# Mutating a minibinder against a Mycobacteriales glyoxalase

The target was a glyoxalase from Mycobacteriales: MKLSRITIYTPAPVLQYAADSYAALLGAASVTGEDERGQLVEVTDADGFTIELRPVQLGPSEAITVTRLEFRGPDAEAAAERLHDETGGVQRHLYGGHWDTISGNTVRMIGPGQDVDPVERTRISAAIRRGELEQELERMNKSTR

The starting minibinder was: SEMIYRQLYRAAEKFLISLKKEHPRRTDDQSLFEFGYAYGLDLTEDVDVDKERVKEVVREVIKKIN

Co-folded model of the target and the binder:
Amino acid sequence: MKLSRITIYTPAPVLQYAADSYAALLGAASVTGEDERGQLVEVTDADGFTIELRPVQLGPSEAITVTRLEFRGPDAEAAAERLHDETGGVQRHLYGGHWDTISGNTVRMIGPGQDVDPVERTRISAAIRRGELEQELERMNKSTR
Amino acid sequence: SEMIYRQLYRAAEKFLISLKKEHPRRTDDQSLFEFGYAYGLDLTEDVDVDKERVKEVVREVIKKIN
């Protein structure tokens, strides 16, 4: 069983920004279209996985749904570079790899060997519970490659 | 503890200030909130936090930097 499609309902004013960001992430072109439900944008990677964006109108007080999409594989570093070129928002992640946000959703890009091991992940989370989040961010930022 | 929310405030402030400088397309309050809230939830994914408190932290940061 494989995931083939995700539909992301996207605030209409940022639809094209989100489409451009997902296109950069997946290394693919966005395709704008229309069906019985109205406008959509599709981004399909080389393996046939499709991110479908559909515009919605959100009121000022409406809740933001946060979804985390985690991408793993040998392309993850290149994907992070493409996304950063588009958004400028790609960051290193405390638990390894890189991440950004696209219209309220988190995207993680984790290349081979980039995961922080389970012992270190547990240490970091314990430090955060003790109120040491800023120290952990500084340690990550000062680390050498 | 209350300390985690103070730390989130400082971390979110640094993050959103940097985001504003580098991405003019992300500078409206709604975009800053979406990025800040996602950032706060992602940083605390292994920690039990009050998500409404995280939203409040992000809102206060946006008031300060805008």

However plausible they may seem, all the structures and binding effects described here were computed, not measured.

## Step 1: p.Tyr37His

When p.Tyr37His was introduced, the predicted verdict for binding was severe impairment. In the template, meaning the best design so far, Tyr37 sat in helix 2 and rested against the target's Val66. With histidine there, the binder could not be placed reliably on the target. The smaller, more polar ring may have been a poor partner for valine, or may have supported the binder's fold less well. The starting design remained the template.

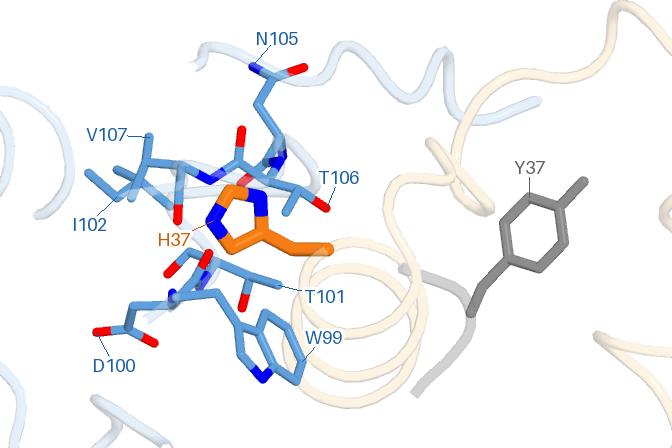
The p.Tyr37His variant laid onto the template's pose, with the old side chain in gray, the new one in orange, and target residues including Trp99, Thr101 and Thr106 in blue. Here and below, any dashes link polar atoms that lie close in one sampled model; the description keeps to bonds found in a majority of the models.

## Step 2: p.Gln7Tyr

All told, the p.Gln7Tyr variant was predicted to bind more weakly than the template. Gln7, in binder helix 1, lay against the target's Gly131 and Leu133 and formed a hydrogen bond to the backbone of Glu134. The variant's binding position was uncertain, but a rigid aromatic ring probably could not reproduce the fit of glutamine's slender, flexible side chain. Gln7 was kept.

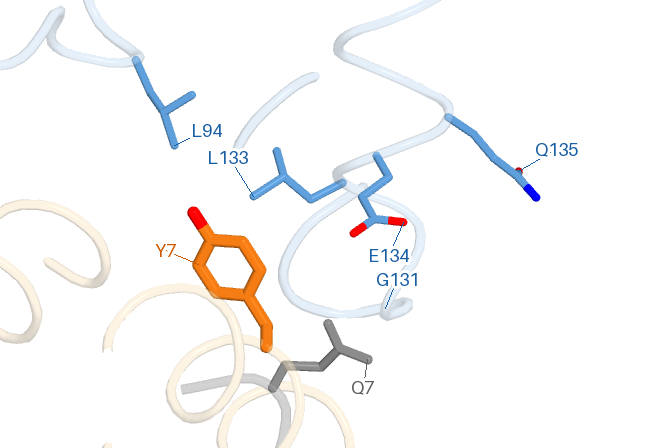
The site of p.Gln7Tyr, with target residues Gly131, Leu133 and Glu134.

## Step 3: p.Phe35Trp

Variant p.Phe35Trp behaved in the predictions as a binder roughly equivalent to the template. Phe35, in binder helix 2, contacted the target's Thr101. Tryptophan preserved that contact and also reached the target's Gly89. The site apparently had room for a larger aromatic group without rewarding it, and the mutation was not adopted.

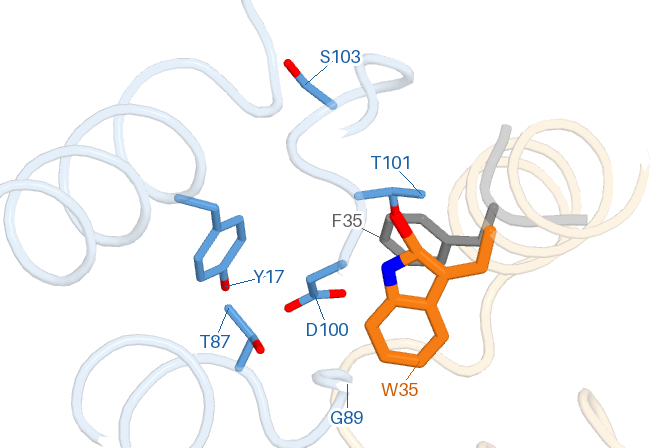
The site of p.Phe35Trp, with target residues Gly89, Asp100 and Thr101.

## Step 4: p.His23Arg

Let's talk about p.His23Arg. It left predicted binding about the same. His23, in a binder loop, made hydrogen bonds to the target backbone at Thr87, Gly88 and Gly89 and leaned on Thr87 and Gly88. Arginine instead formed a salt bridge with the target's Asp100.

Meanwhile, the binder's Arg26 lost its own bridge to Asp100, and its Arg25 and Phe33 lost contact with the target's Tyr17 and Ile64, respectively. The new arginine seemed to have taken over a partner that was already in use, which could explain the lack of a net gain. The template was unchanged.

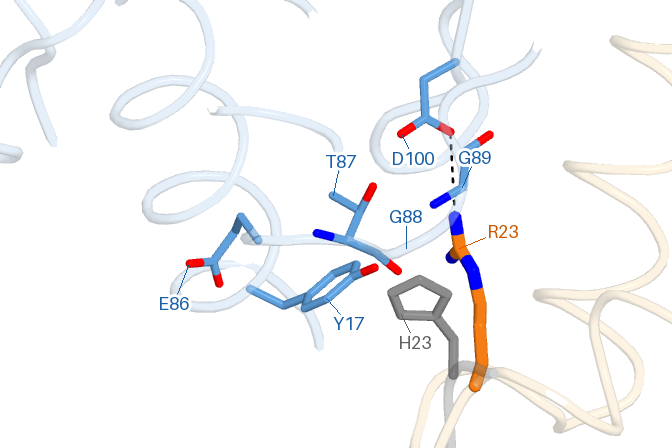
The site of p.His23Arg, with target residues Thr87, Gly88, Gly89 and Asp100.

## Step 5: p.Gln7Leu

Following p.Gln7Leu, predicted binding to the target was reduced. Leucine might have suited the nonpolar contact that binder Gln7 made with the target's Leu133, but its side chain could not supply the hydrogen bond to the Glu134 backbone. No dependable model of the complex emerged. Taken with the tyrosine result, this suggested that the helix 1 position benefited from glutamine's amide, and Gln7 stayed.

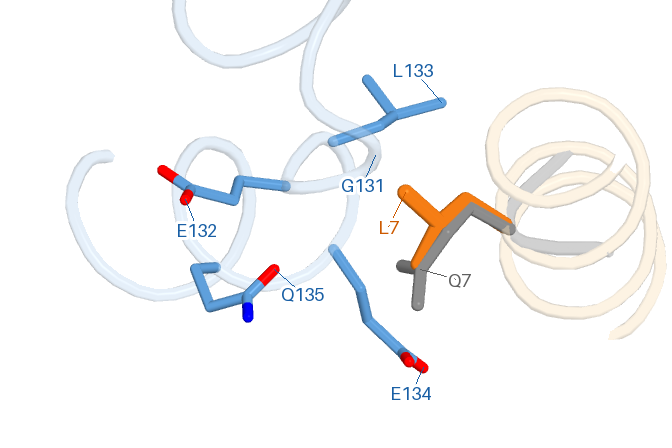
The p.Gln7Leu variant laid onto the template's pose, beside target residues Gly131, Leu133 and Glu134.

## Step 6: p.Leu8Tyr

The computed effect of p.Leu8Tyr on binding was strongly detrimental. Leu8, in binder helix 1, made a hydrophobic contact with the target's Leu133, whereas the tyrosine variant had no well-defined place on the target. A bulkier ring tipped with a hydroxyl may have crowded this nonpolar spot or disturbed the binder's own helices. The mutation was discarded.

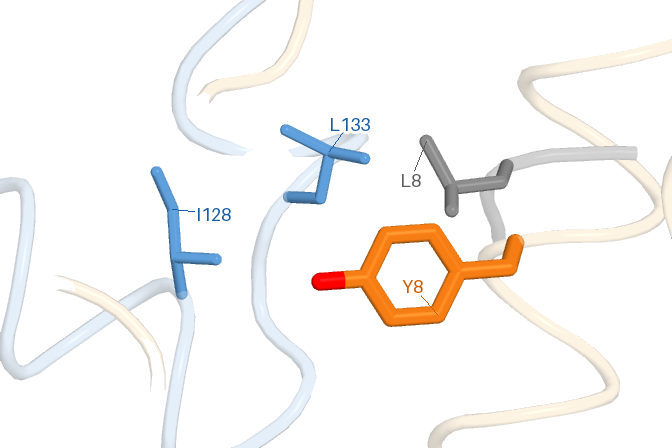
The site of p.Leu8Tyr, with target residues Ile128 and Leu133.

## Step 7: p.Arg25Ile

With p.Arg25Ile introduced, the predicted verdict for binding was essentially no change. The binder's loop residue Arg25 lay against the target's Tyr17 and formed a salt bridge with Glu86. Isoleucine retained only the Tyr17 contact, while binder Asp42 gained one with target Trp99. Either the salt bridge contributed little, as is common for charge pairs exposed to water, or the new packing offset its loss. The template kept Arg25.

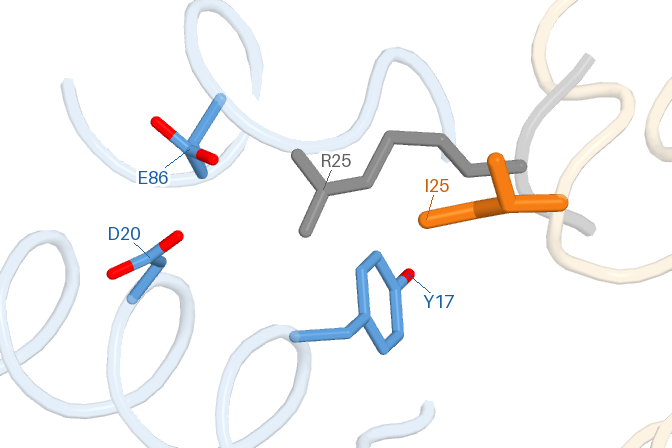
The site of p.Arg25Ile, with target residues Tyr17, Asp20 and Glu86.

## Step 8: p.His23Asn

Overall, the p.His23Asn variant was predicted to bind the target more strongly. Histidine in this binder loop had hydrogen-bonded to the target backbone from Thr87 to Gly89, yet asparagine only grazed those residues. The contacts therefore did not explain the gain. One possibility was that a small polar side chain let the loop settle more comfortably than histidine or arginine did. This variant became the template.

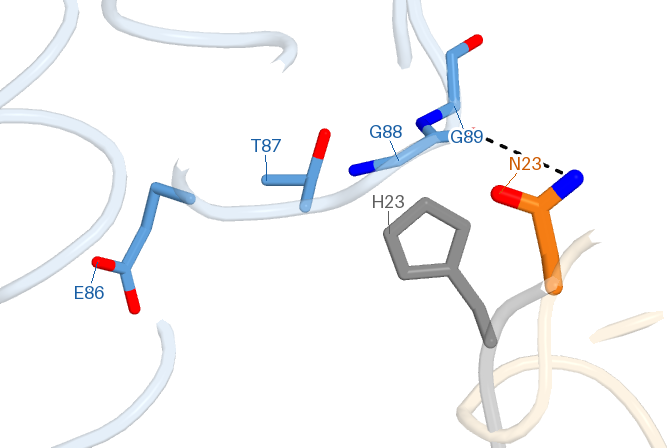
The site of p.His23Asn, with target residues Glu86, Thr87, Gly88 and Gly89.

## Step 9: p.Ile65Val

Variant p.Ile65Val was modelled as a severely compromised binder relative to the new template. Ile65, in binder helix 3, had no lasting contact with the target, but shortening it by a single carbon left the binding arrangement unresolved. The cause was presumably indirect, perhaps looser packing within the binder. Ile65 was retained.

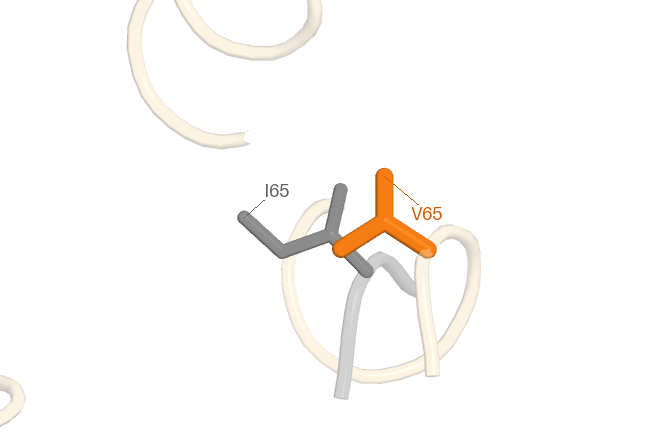
The p.Ile65Val variant laid onto the template's pose, with no target residue near enough to be drawn.

## Step 10: p.Ile62Val

Consider p.Ile62Val. It hurt predicted binding. Neither isoleucine nor valine at this helix 3 position touched the target consistently. Elsewhere, binder Leu43 and Asp46 gained contacts with target Leu137 and Ser125, respectively, while binder Glu45 lost its packing against target Arg68. These remote shifts hinted that trimming the side chain altered how the binder presented its interface. The template kept Ile62.

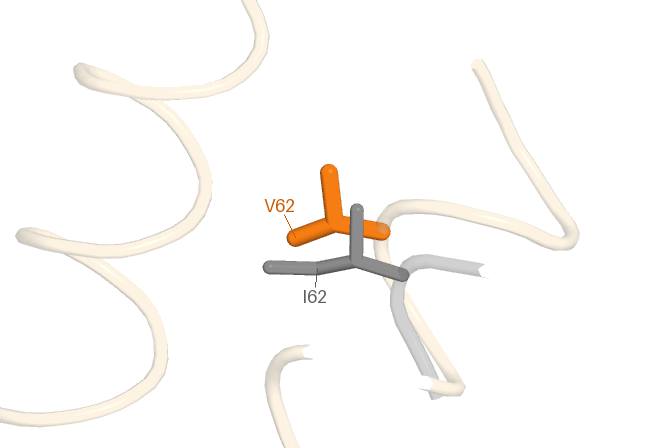
The site of p.Ile62Val, with no target residue close enough to appear.

## Step 11: p.Asp46Pro

Following p.Asp46Pro, computed binding fell sharply. Asp46, in a binder loop, nestled against the target's Tyr95 and Arg121, formed a salt bridge with that arginine, and used its backbone to hydrogen-bond to Arg129. The proline variant could not be positioned with any certainty. Proline removed the charge and restricted the backbone, and either change could have been responsible. It was not carried forward.

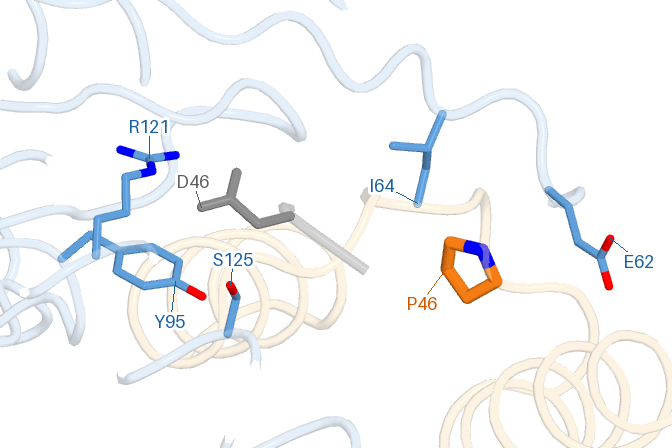
The p.Asp46Pro variant laid onto the template's pose, near target residues Tyr95, Arg121 and Ser125.

## Step 12: p.Glu45Trp

The predicted effect of p.Glu45Trp on binding was detrimental. Glu45, in the same binder loop, rested against the target's Arg68 and Tyr95 and formed salt bridges with Arg68 and Arg121. Tryptophan kept only the packing against Arg68. A large neutral ring was apparently a poor substitute for a carboxylate in this positively charged region, and Glu45 stayed.

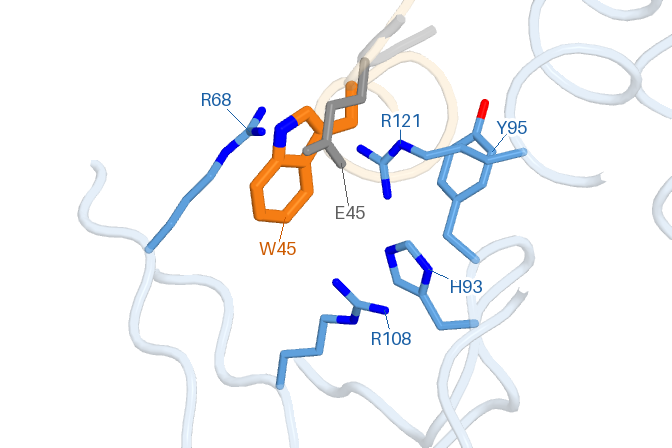
The site of p.Glu45Trp, with target residues Arg68, Tyr95 and Arg121.

## Step 13: p.Asp46Gly

Once p.Asp46Gly was introduced, the computed verdict for binding was a large impairment. Glycine removed the binder side chain that had met the target's Tyr95 and Arg121, and no trustworthy arrangement of the complex was found. Since flexible glycine and rigid proline both fared badly, the simplest inference was that the aspartate itself mattered, although each could also have distorted the loop. Asp46 was retained.

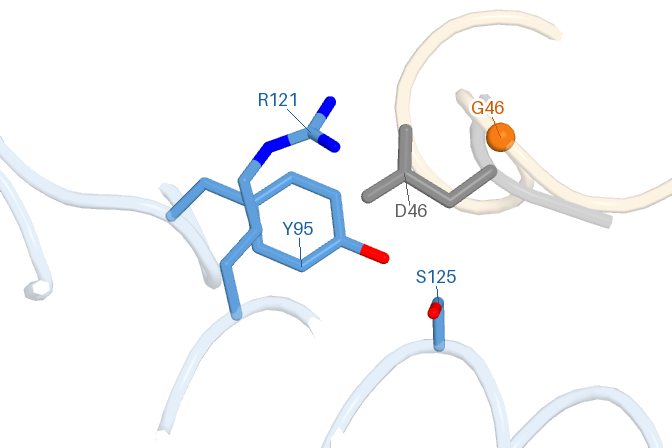
The site of p.Asp46Gly, with target residues Tyr95, Arg121 and Ser125.

## Step 14: p.Lys14Asn

All told, the p.Lys14Asn variant was expected to bind far more weakly. Lys14, in binder helix 1, formed a salt bridge with the target's Glu134. The variant's placement was too uncertain to reveal new contacts, but asparagine lacked lysine's charge and reach, so losing that bridge was a likely cause. The template kept Lys14.

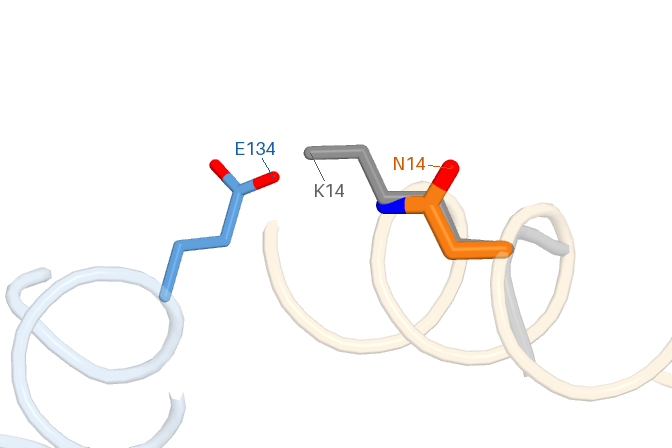
The p.Lys14Asn variant laid onto the template's pose, with target residue Glu134.

## Step 15: p.Gly40Leu

Variant p.Gly40Leu behaved in the predictions as a greatly improved binder. Neither glycine nor leucine at this helix 2 position made a persistent target contact, but the interface shifted elsewhere. Binder Gln7 gained contact with target Ile128, and binder Lys14 gained a salt bridge with target Glu138. Binder Arg25 exchanged its bridge to target Glu86 for a hydrogen bond to the Asp85 backbone. The binder's Tyr37 and Tyr39 lost their contacts with the target's Val66 and Trp99, respectively.

Given its much greater helix propensity, leucine may have steadied helix 2 or filled space within the binder, helping other residues to engage. This variant, which also carried Asn23, became the template.

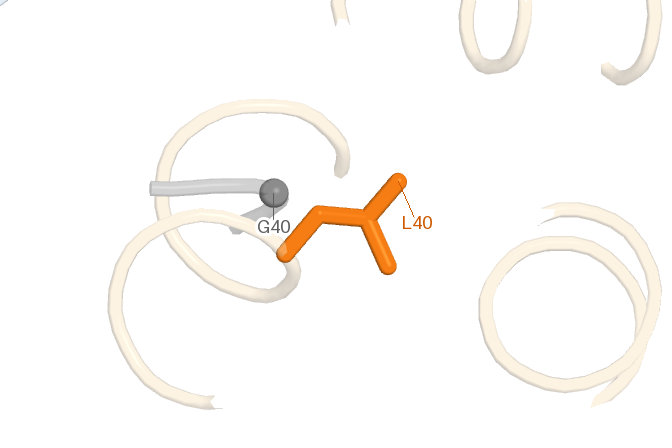
The site of p.Gly40Leu, with no target residue near enough to be shown.

## Step 16: p.Phe35Met

Let's turn to p.Phe35Met. It made little difference to predicted binding. In the current template, Phe35 in helix 2 lay against the target's Gly89, Gln91, Trp99, Asp100 and Thr101. Methionine held on to Gln91, Trp99 and Thr101. In addition, binder Met3 reached target Arg130, binder Asn23 hydrogen-bonded to target Gln91, and binder Tyr39 regained target Trp99. A sizeable nonpolar side chain seemed sufficient even without a ring, but with no clear gain, Phe35 stayed.

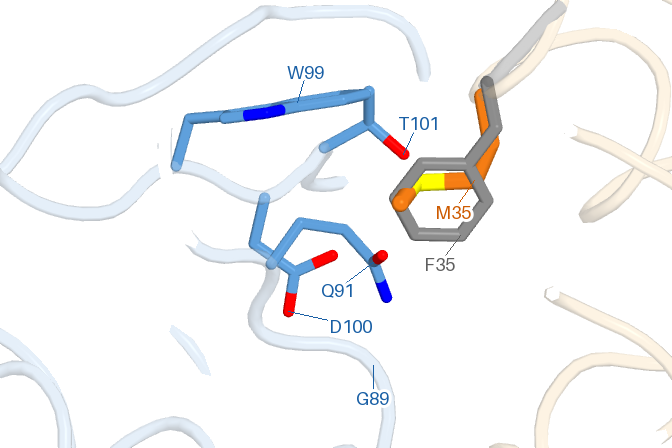
The site of p.Phe35Met, with target residues Gln91, Trp99 and Thr101.

## Step 17: p.Phe35Ser

Following p.Phe35Ser, modelled binding to the target was reduced. Where the binder's Phe35 had covered a broad patch, serine merely brushed the target's Trp99 and Thr101. As tryptophan and methionine had both been tolerated, the position probably needed hydrophobic bulk, which small, polar serine could not provide. The template was unchanged.

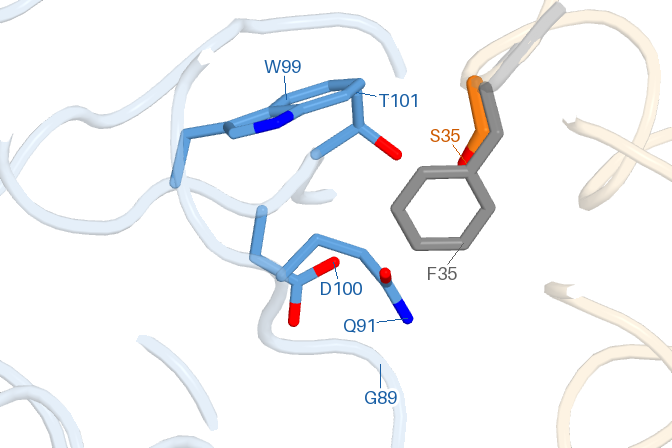
The site of p.Phe35Ser, with target residues Gly89, Gln91, Trp99, Asp100 and Thr101.

## The final design and what the predictions favored

The best design carried p.His23Asn and p.Gly40Leu and was predicted to bind far better than the starting minibinder, with a confidently modelled interface.

Its sequence was: SEMIYRQLYRAAEKFLISLKKENPRRTDDQSLFEFGYAYLLDLTEDVDVDKERVKEVVREVIKKIN

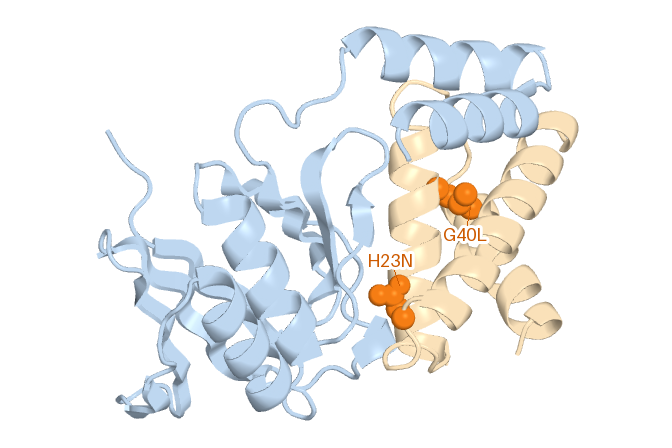
The whole final complex, with the target in pale blue, the binder in pale orange, and the changed side chains, Asn23 and Leu40, as orange spheres.

In binder helix 1, the predictions favored glutamine at position 7, which in the final model hydrogen-bonded to the target backbone at Ile128, Glu132 and Leu133. They also favored leucine over tyrosine at position 8, and a long, positive side chain at position 14, facing the target's Glu134 and Glu138. In helix 2, position 35 called for a large hydrophobic residue against the target's Gln91, Trp99 and Thr101.

In the binder's loops, small, polar asparagine was preferred at position 23, where it ultimately hydrogen-bonded to the target backbone at Gly88 and Val90, while position 25 tolerated losing its charge. Acidic residues were favored at positions 45 and 46, near the target's Arg121 and Arg129. Other contacts, such as binder Arg26 with target Asp100, binder Asp42 with target Arg68, and binder Leu43 with target Leu94, Ile124 and Leu137, were not probed by mutation.

Away from direct contact, the predictions favored Leu40, Ile62 and Ile65 in the binder, probably as support for its fold. They argued against trimming those isoleucines, replacing Gln7 with a nonpolar or aromatic residue, putting histidine at position 37 or serine at position 35, and removing the charges of Lys14, Glu45 or Asp46.